The target is the outer membrane protein assembly factor BamE from Hahella: MTKTKAFLLSLSLAFSALQAHAHPNHDRLQSIPEETAQDRGDFVMKKMVGAKRLDASWTHAERVETLYMDKGEEHLWRVSYKNSSAADAVKQTFFIFLDDNGNYVTSNYTGQP

The starting design is an 87-residue minibinder: MKIFSKDKEFLLFLQNEGGGKFKVELYLKGGLPFMDVEITPEQVELIKERIREFFKERGLDEEILDHYLFALDVKADYLKEEIKKRQ

Predicted structure:
Amino acid sequence: MTKTKAFLLSLSLAFSALQAHAHPNHDRLQSIPEETAQDRGDFVMKKMVGAKRLDASWTHAERVETLYMDKGEEHLWRVSYKNSSAADAVKQTFFIFLDDNGNYVTSNYTGQP
Amino acid sequence: MKIFSKDKEFLLFLQNEGGGKFKVELYLKGGLPFMDVEITPEQVELIKERIREFFKERGLDEEILDHYLFALDVKADYLKEEIKKRQ
């Protein structure tokens, strides 16, 4: 059993698979546009800083990648932010995960949902 | 594909319902919902308190609770902004 934070908070894979199977419309042919995923990620980052889940240096973090992860029945947007001001190198990139409707699902420093 | 606490699977679903509302479902995976309500953003604090009580009564993981409460805040705030854009 590995270290717990991202492991405990990464319910998105089960959520997406269950949601796709349990809902009447399991055929979600389209996700939100990439630009919408970027806007939603930016919104989440503001909330992270405002709630002090990320320190204030993350206010100016650069969005560096927007990736749609489509692995079997698992569908997530991953929006990645870089803060070279962070002292800990392993905490210089932060990942926001969104579902096909742009809802916040989870976040971490590993990039694995 | 299951990513959850070491002891239990918990699922929170947040779905737009129109009319300025969103649906909140919370349940242990494989079971019936413990919570299945439609709320407005103004009702989010009441729902968060009920989720806190649910976790406390069952001794559930505080880190998962914190994550779910944040997801609810983000959803409510985003919906508030979408409502304003329609006006």
């Amino acid at each position: 059993m590995t270290k717990t934070k991202a492991f405990l908070l990464s319910l998105s894979l089960a959520f997406s698979a269950l949601q796709a199977h349990a809902h009447p419309n399991h055929d979600r042919l389209q996700s939100i546009p990439e630009e919408t995923a970027q806007d939603r990620g930016d919104f989440v980052m503001k909330k992270m800083v405002g709630a002090k889940r990320l320190d204030a240096s993350w206010t100016h973090a650069e969005r560096v990648e927007t990736l749609y992860m489509d692995k079997g029945e698992e569908h997530l947007w991953r929006v990645s932010y870089k803060n070279s001001s962070a002292a800990d190198a392993v905490k210089q990139t932060f990942f926001i995960f969104l579902d096909d409707n742009g809802n916040y699902v989870t976040s971490n420093y590993t990039g694995q949902p | 594909m299951k990513i959850f606490s070491k002891d239990k699977e918990f699922l929170l679903f947040l779905q737009n319902e129109g009319g300025g509302k969103f649906k909140v479902e919370l349940y242990l995976k494989g079971g019936l919902p413990f919570m299945d309500v439609e709320i407005t953003p103004e009702q989010v604090e009441l729902i968060k308190e009920r989720i806190r009580e649910f976790f406390k009564e069952r001794g559930l993981d505080e880190e998962i609770l914190d994550h779910y409460l944040f997801a609810l805040d983000v959803k409510a705030d985003y919906l508030k902004e979408e409502i304003k854009k329609r006006q």

The site pairs a target helix, carrying Arg40, Phe43, Lys47 and Met48, with loops carrying Arg53, Asn103 and Tyr104. It offers hydrophobic surface among positive charges. The binder covers it mainly with its second helix, from Asp66 to Glu82, while Leu14 in its first strand makes a backbone hydrogen bond to target Asn103. Below, residues belong to the binder unless marked as the target's.

All structures and effects on binding are computed estimates, and none has been tested by experiment.

## Step 1: Positions 15, 81 and 82

Engagement of the target by the Gln15Asn, Glu81Lys and Glu82Asp variant is predicted to wane. Lys81 gives up the packing of Glu81 against target Phe43, and the shorter Asp82 makes no salt bridge to target Arg40. Position 15 has no stable contact in either form. The binder shifts, and Asp77 stops packing against target Lys47. A lysine may be unwelcome near this positive helix, but its effect is not isolated.

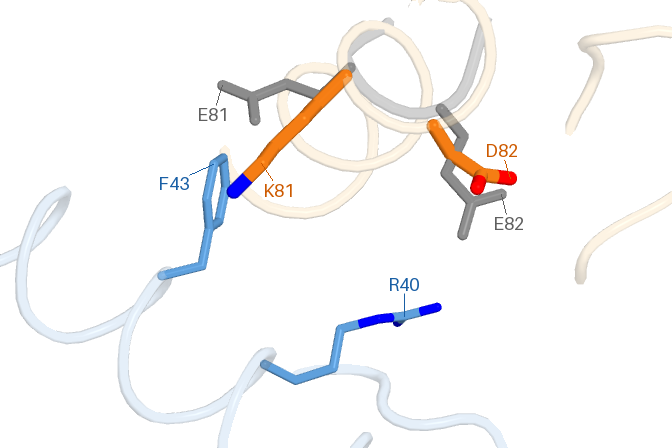
Glu81Lys and Glu82Asp beside target Arg40 and Phe43, with old side chains in gray, new ones in orange and target residues in blue. Here and below, any dashes link polar atoms that lie close in one sampled model; the text goes by what most predictions agree on, which may be fewer bonds.

## Step 2: Positions 10, 14 and 66

For Phe10Met, Leu14Phe and Asp66Glu, predicted binding is about level with the reference, which remains the starting design. In a shifted pose, Phe14 rests against target Asn103 in place of the backbone hydrogen bond. Glu66 keeps its backbone hydrogen bond to target Arg53 but loses the salt bridge, and position 10 stays out of contact. These changes may each be mild, or they may offset one another.

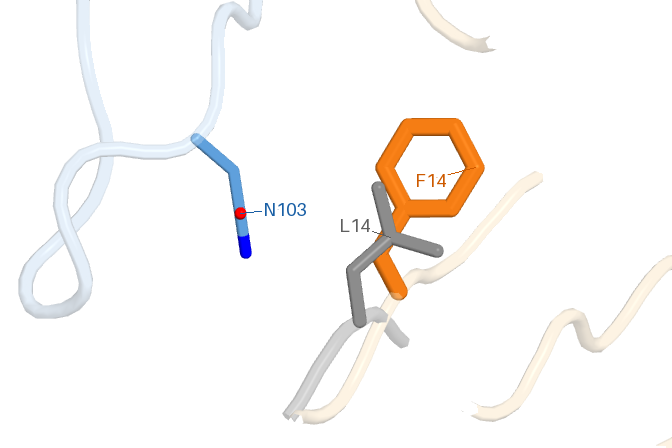
Leu14Phe beside target Asn103.

## Step 3: Positions 12, 70 and 78

In the models, Leu12Phe, Phe70Trp and Tyr78Glu appear to compromise binding severely. The variant cannot be placed reliably, so only the old contacts offer clues. Phe70 lies against target Lys47, Met48, Arg53 and Tyr104, where tryptophan may be too bulky. Tyr78 meets target Arg40 and Phe43 with a ring that glutamate lacks, and also hydrogen-bonds to that arginine. Leu12 has no stable target contact.

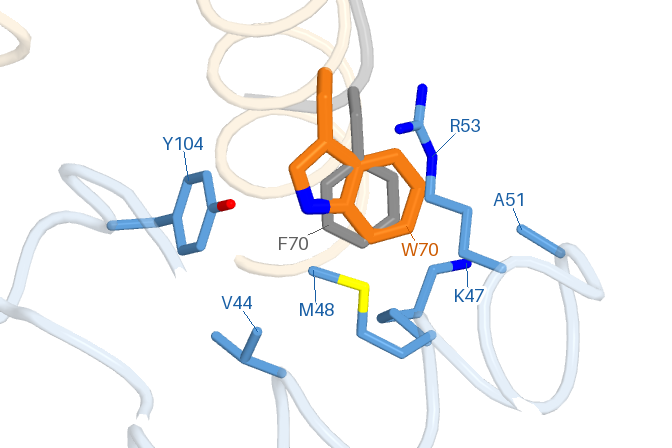
Phe70Trp among target Val44, Lys47, Met48, Ala51, Arg53 and Tyr104.

## Step 4: Positions 5, 67 and 70

Ser5Val, His67Met and Phe70Val together greatly weaken predicted affinity. Again, no dependable pose emerges. In the reference, Ser5 makes no lasting contact and His67 leans on target Leu9. Valine is probably too short to span the surface that Phe70 covers, although the other substitutions may contribute.

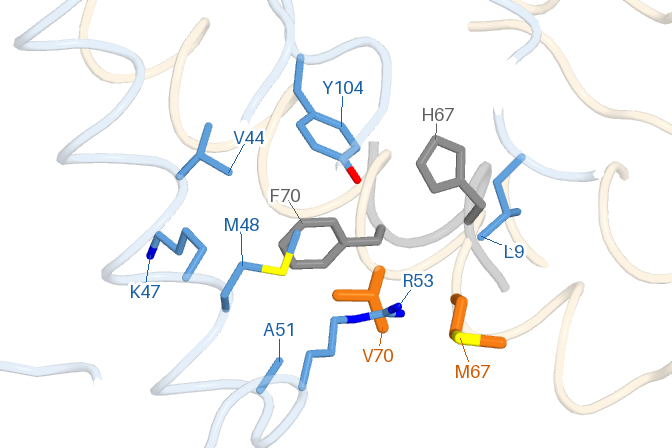
Phe70Val and His67Met, laid onto the earlier pose, with target residues including Leu9, Lys47, Met48 and Tyr104.

## Step 5: Positions 2, 12 and 78

Relative to the reference, the Lys2Glu, Leu12Gly and Tyr78Arg variant is expected to bind far worse. Its placement is uncertain. Arg78 would replace an aromatic ring with a positive charge next to target Arg40, which could repel it. Neither Lys2 nor Leu12 holds the target, but glycine at position 12 could destabilize the first strand.

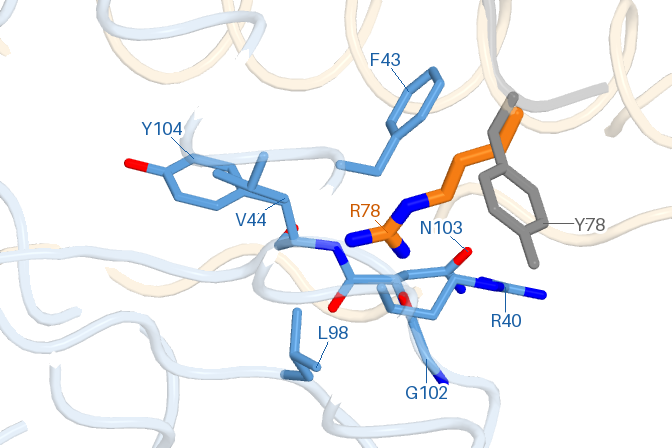
Tyr78Arg, laid onto the earlier pose, with target residues including Arg40, Phe43 and Tyr104.

## Step 6: Positions 16, 18 and 82

Engagement by the Asn16Ser, Gly18Pro and Glu82Leu variant is predicted to strengthen, and it becomes the reference. The contacts do not explain the gain. None of the new side chains steadily touches the target, and as the pose shifts, target Arg40 loses both its salt bridge with Glu82 and its hydrogen bond with Tyr78. Proline may stiffen the backbone, but no single substitution can take the credit.

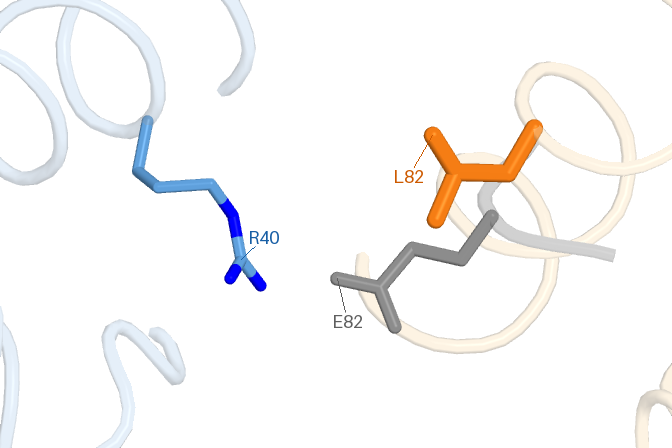
Glu82Leu beside target Arg40.

## Step 7: Positions 10, 30 and 70

For Phe10Tyr, Gly30Leu and Phe70Gly, the prediction is much weaker binding than the reference. No trustworthy complex results. Phe10 and Gly30 have no stable contacts to lose, whereas glycine at position 70 removes the entire side chain that bridges the target's helix and its Tyr104. It may also loosen the binder's own helix.

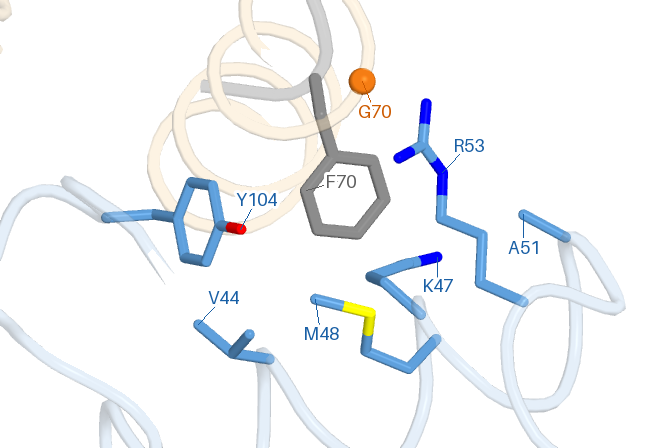
Phe70Gly, laid onto the earlier pose, with target residues including Lys47, Met48, Arg53 and Tyr104.

## Step 8: Position 11

As modelled, Leu11Val appears to boost binding, and it is carried forward. Leu11 only grazes target Lys5 and Ala6, and Val11 makes no stable contact, so the benefit looks indirect. Valine's preference for strands may help the binder settle into its shifted pose.

In this new reference, Ile3 lies against target Leu76, and Phe4 against target Leu76, Val105 and Thr106. His67 hydrogen-bonds to target Tyr104 and Thr106.

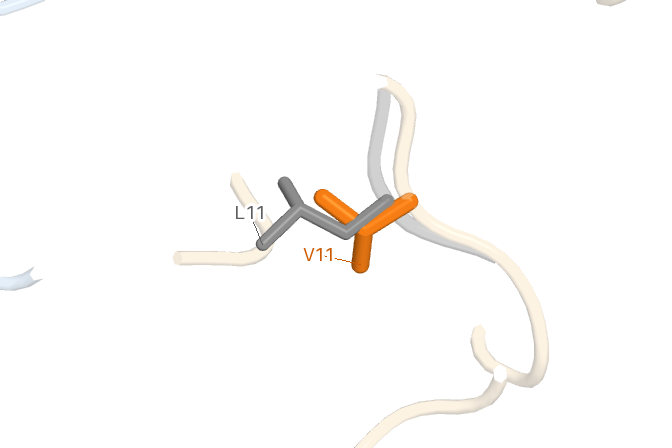
Leu11Val, with the old binder laid onto the new pose and no target residue near enough to draw.

## Step 9: Positions 9, 15 and 17

Glu9Ile, Gln15Asp and Glu17Val sharply lower computed affinity. Positions 9 and 17 stay off the target, and position 15 brushes target Asn101 before and after. The differences lie elsewhere: the binder shifts, Ile3 leaves target Leu76, Phe4 leaves target Val105, and His67 trades its hydrogen bond to target Tyr104 for packing. Changes in and near the first strand seem able to unseat distant contacts.

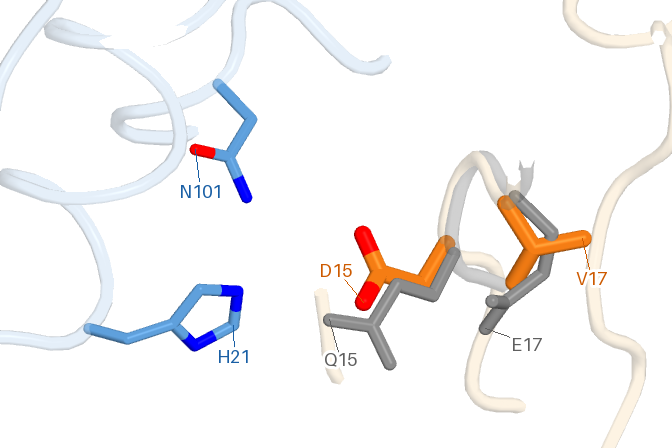
Gln15Asp and Glu17Val with target His21 and Asn101, the old binder laid onto the new pose.

## Step 10: Position 15

Relative to the reference, Gln15Asp alone is predicted to bind worse. Like glutamine, aspartate only skims target Asn101, but the pose moves and Ile3 loses target Leu76. Aspartate is charged and a poor strand former, and either property could be responsible. The drop is smaller than in step 9, suggesting that Glu9Ile, Glu17Val or both add to the cost there.

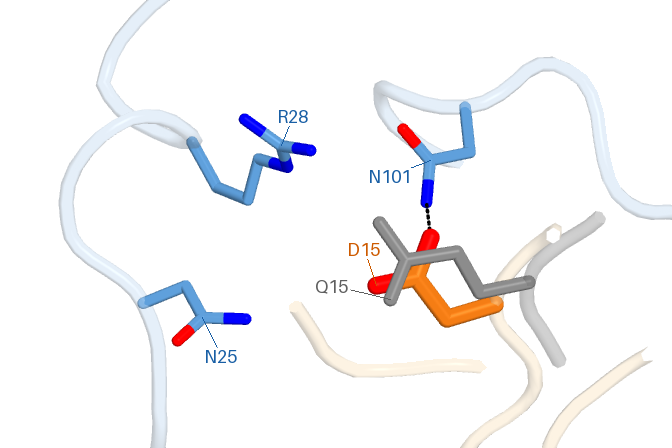
Gln15Asp with target Asn25, Arg28 and Asn101.

## Step 11: Position 14

Engagement by the Leu14Ile variant is predicted to fall steeply. The backbone hydrogen bond to target Asn103 gives way to a glancing contact. In the shifted pose, Ile3 leaves target Leu76 and His67 loses its hydrogen bond to target Tyr104, while Met1 reaches target Asp99 and Phe4 reaches target Glu74. Since the phenylalanine variant in step 2 also lacks the backbone bond without a net penalty, isoleucine's branching next to the backbone may be the difficulty.

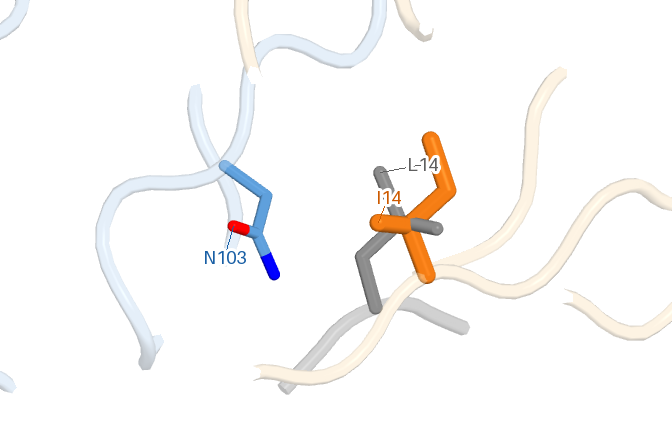
Leu14Ile beside target Asn103.

## Step 12: Positions 15, 61 and 85

For Gln15Asp, Asp61Ser and Lys85Arg, computed binding is weaker than the reference. Arg85 gains a salt bridge to target Asp39 and Met1 meets target Asp99, while Asp15 and Ser61 have no stable contact. The accompanying shift breaks the packing of Ile3 with target Leu76 and the hydrogen bond of His67 to target Tyr104. The added salt bridge apparently does not make up for Asp15.

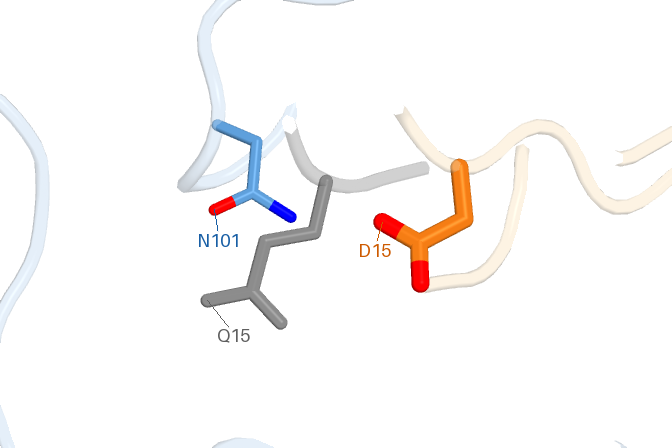
Gln15Asp beside target Asn101.

## Step 13: Position 26

In the models, Leu26Thr appears to compromise binding heavily. Neither side chain at this second-strand position engages the target, yet the binder shifts, parting Ile3 from target Leu76 and Phe4 from target Val105. The smaller, more polar threonine may weaken internal packing that positions the N-terminal loop.

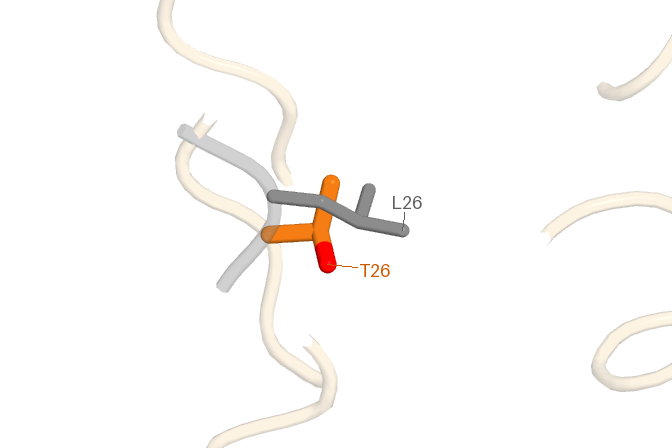
Leu26Thr, with no target residue near enough to draw.

## Step 14: Position 22

Phe22Leu greatly reduces predicted affinity. This second-strand position has no stable target contact before or after, so direct contacts cannot explain the result. The binder adopts a different pose, perhaps because its fold depends on the larger aromatic side chain.

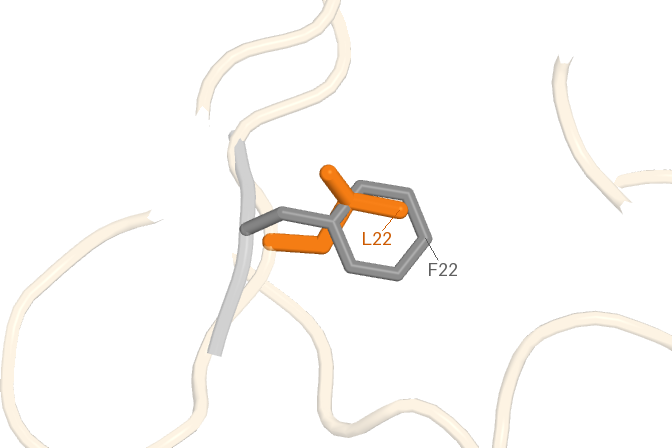
Phe22Leu, with the old binder laid onto the new pose and no target residue near enough to draw.

## Step 15: Positions 11, 15 and 17

Relative to the reference, the Val11Leu, Gln15Asp and Glu17Val variant is expected to bind far worse. None of the new residues holds the target. As the binder shifts, Ile3 loses target Leu76 and Phe4 gains target Glu74. His67 now packs against target Tyr104 instead of hydrogen-bonding to it, and bonds to the backbone of target Val105. The outcome fits steps 8 and 10, which favor valine at 11 and glutamine at 15.

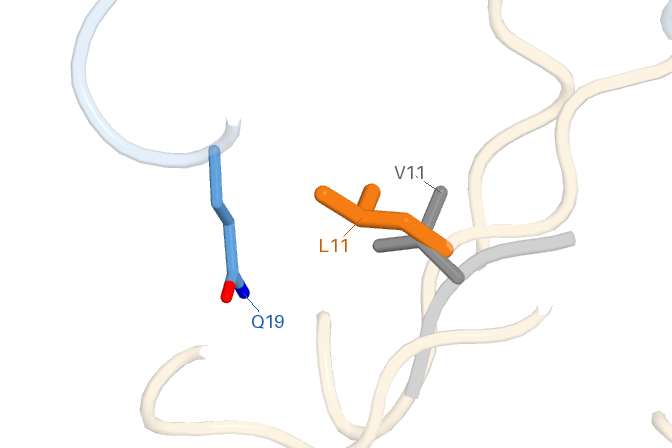
Val11Leu near target Gln19, with the old binder laid onto the new pose.

## Step 16: Positions 1, 37 and 78

Engagement by the Met1Ile, Val37Glu and Tyr78Leu variant is predicted to drop sharply. The binder sits differently, with position 1 moving its light touch from target His75 to target Leu11 and Val105. Leu78 still lies against target Arg40 and Phe43, though perhaps less snugly than a ring. Position 37 stays off the target, but a charge there might disturb the third strand. These possible causes cannot be separated.

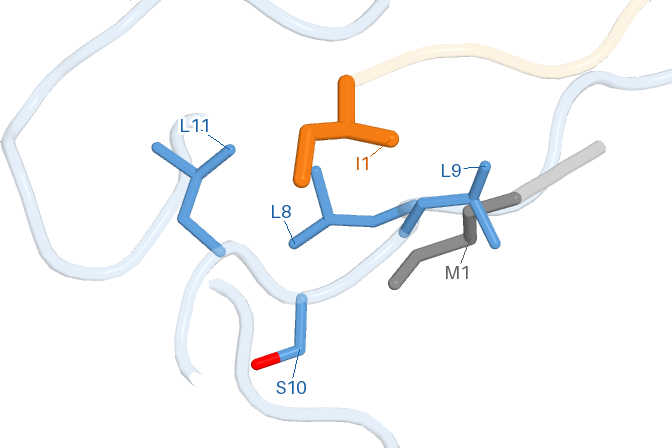
Met1Ile with target Leu8, Leu9, Ser10 and Leu11, the old binder laid onto the new pose.

## Step 17: Positions 3, 27 and 67

For Ile3Phe, Tyr27Pro and His67Asn, the prediction is weaker binding than the reference. In a different pose, position 3 loses target Leu76 and position 27 loses target His23. Asn67 keeps a hydrogen bond to target Tyr104 and adds one to the backbone of target Val105, but lacks histidine's bond and packing with target Thr106. Proline, having no backbone amide hydrogen, may also disrupt the second strand.

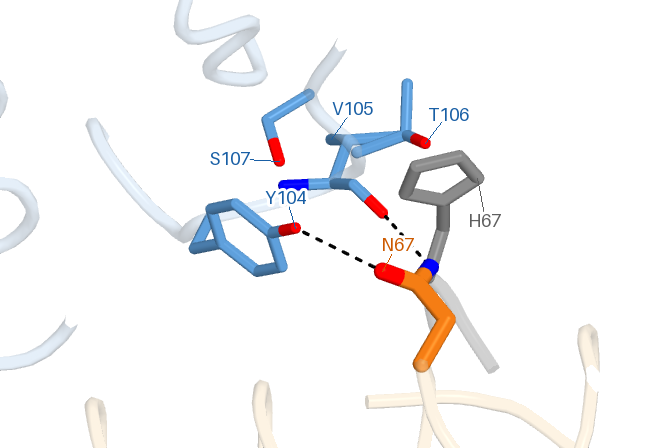
His67Asn with target Tyr104, Val105, Thr106 and Ser107.

## The resulting design

The best design is the reference from step 8, carrying Leu11Val, Asn16Ser, Gly18Pro and Glu82Leu. Its interface is modelled with confidence, and it is predicted to bind far better than the start, although none of the substituted residues steadily contacts the target.

Its sequence is: MKIFSKDKEFVLFLQSEPGGKFKVELYLKGGLPFMDVEITPEQVELIKERIREFFKERGLDEEILDHYLFALDVKADYLKELIKKRQ

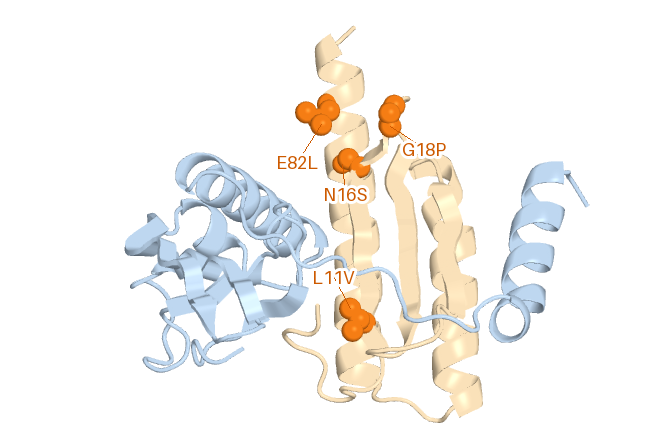
The whole final complex, with the target in pale blue, the binder in pale orange and side chains that differ from the start as orange spheres.

## What this target wants

The predictions favor a helix with an aromatic and hydrophobic face. Phe70 sits among target Lys47, Met48, Arg53 and Tyr104, and Tyr78 against target Arg40 and Phe43, with the smaller Ala71 and Val74 between them. Every variant replacing either ring fares far worse, though always alongside other substitutions.

Polar residues border this face. Asp66 and Asp77 pair with target Arg53 and Lys47 respectively, His67 hydrogen-bonds to target Tyr104 and Thr106, and Glu81 rests on target Phe43. Lys75 bonds to target Asn103 despite the like charge of target Arg40 nearby. A salt bridge from position 82 appears dispensable.

Beyond the helix, the models favor hydrophobic Ile3 and Phe4 against the target's strands around its Leu76, leucine at 14 with its backbone bond to target Asn103, and Glu25 and Tyr27 at target His23. They also favor Val11, Phe22 and Leu26, which probably support the pose indirectly. They argue against isoleucine at 14, aspartate at 15, smaller side chains at 22 or 26 and, less certainly, positive charge at 78 or 81.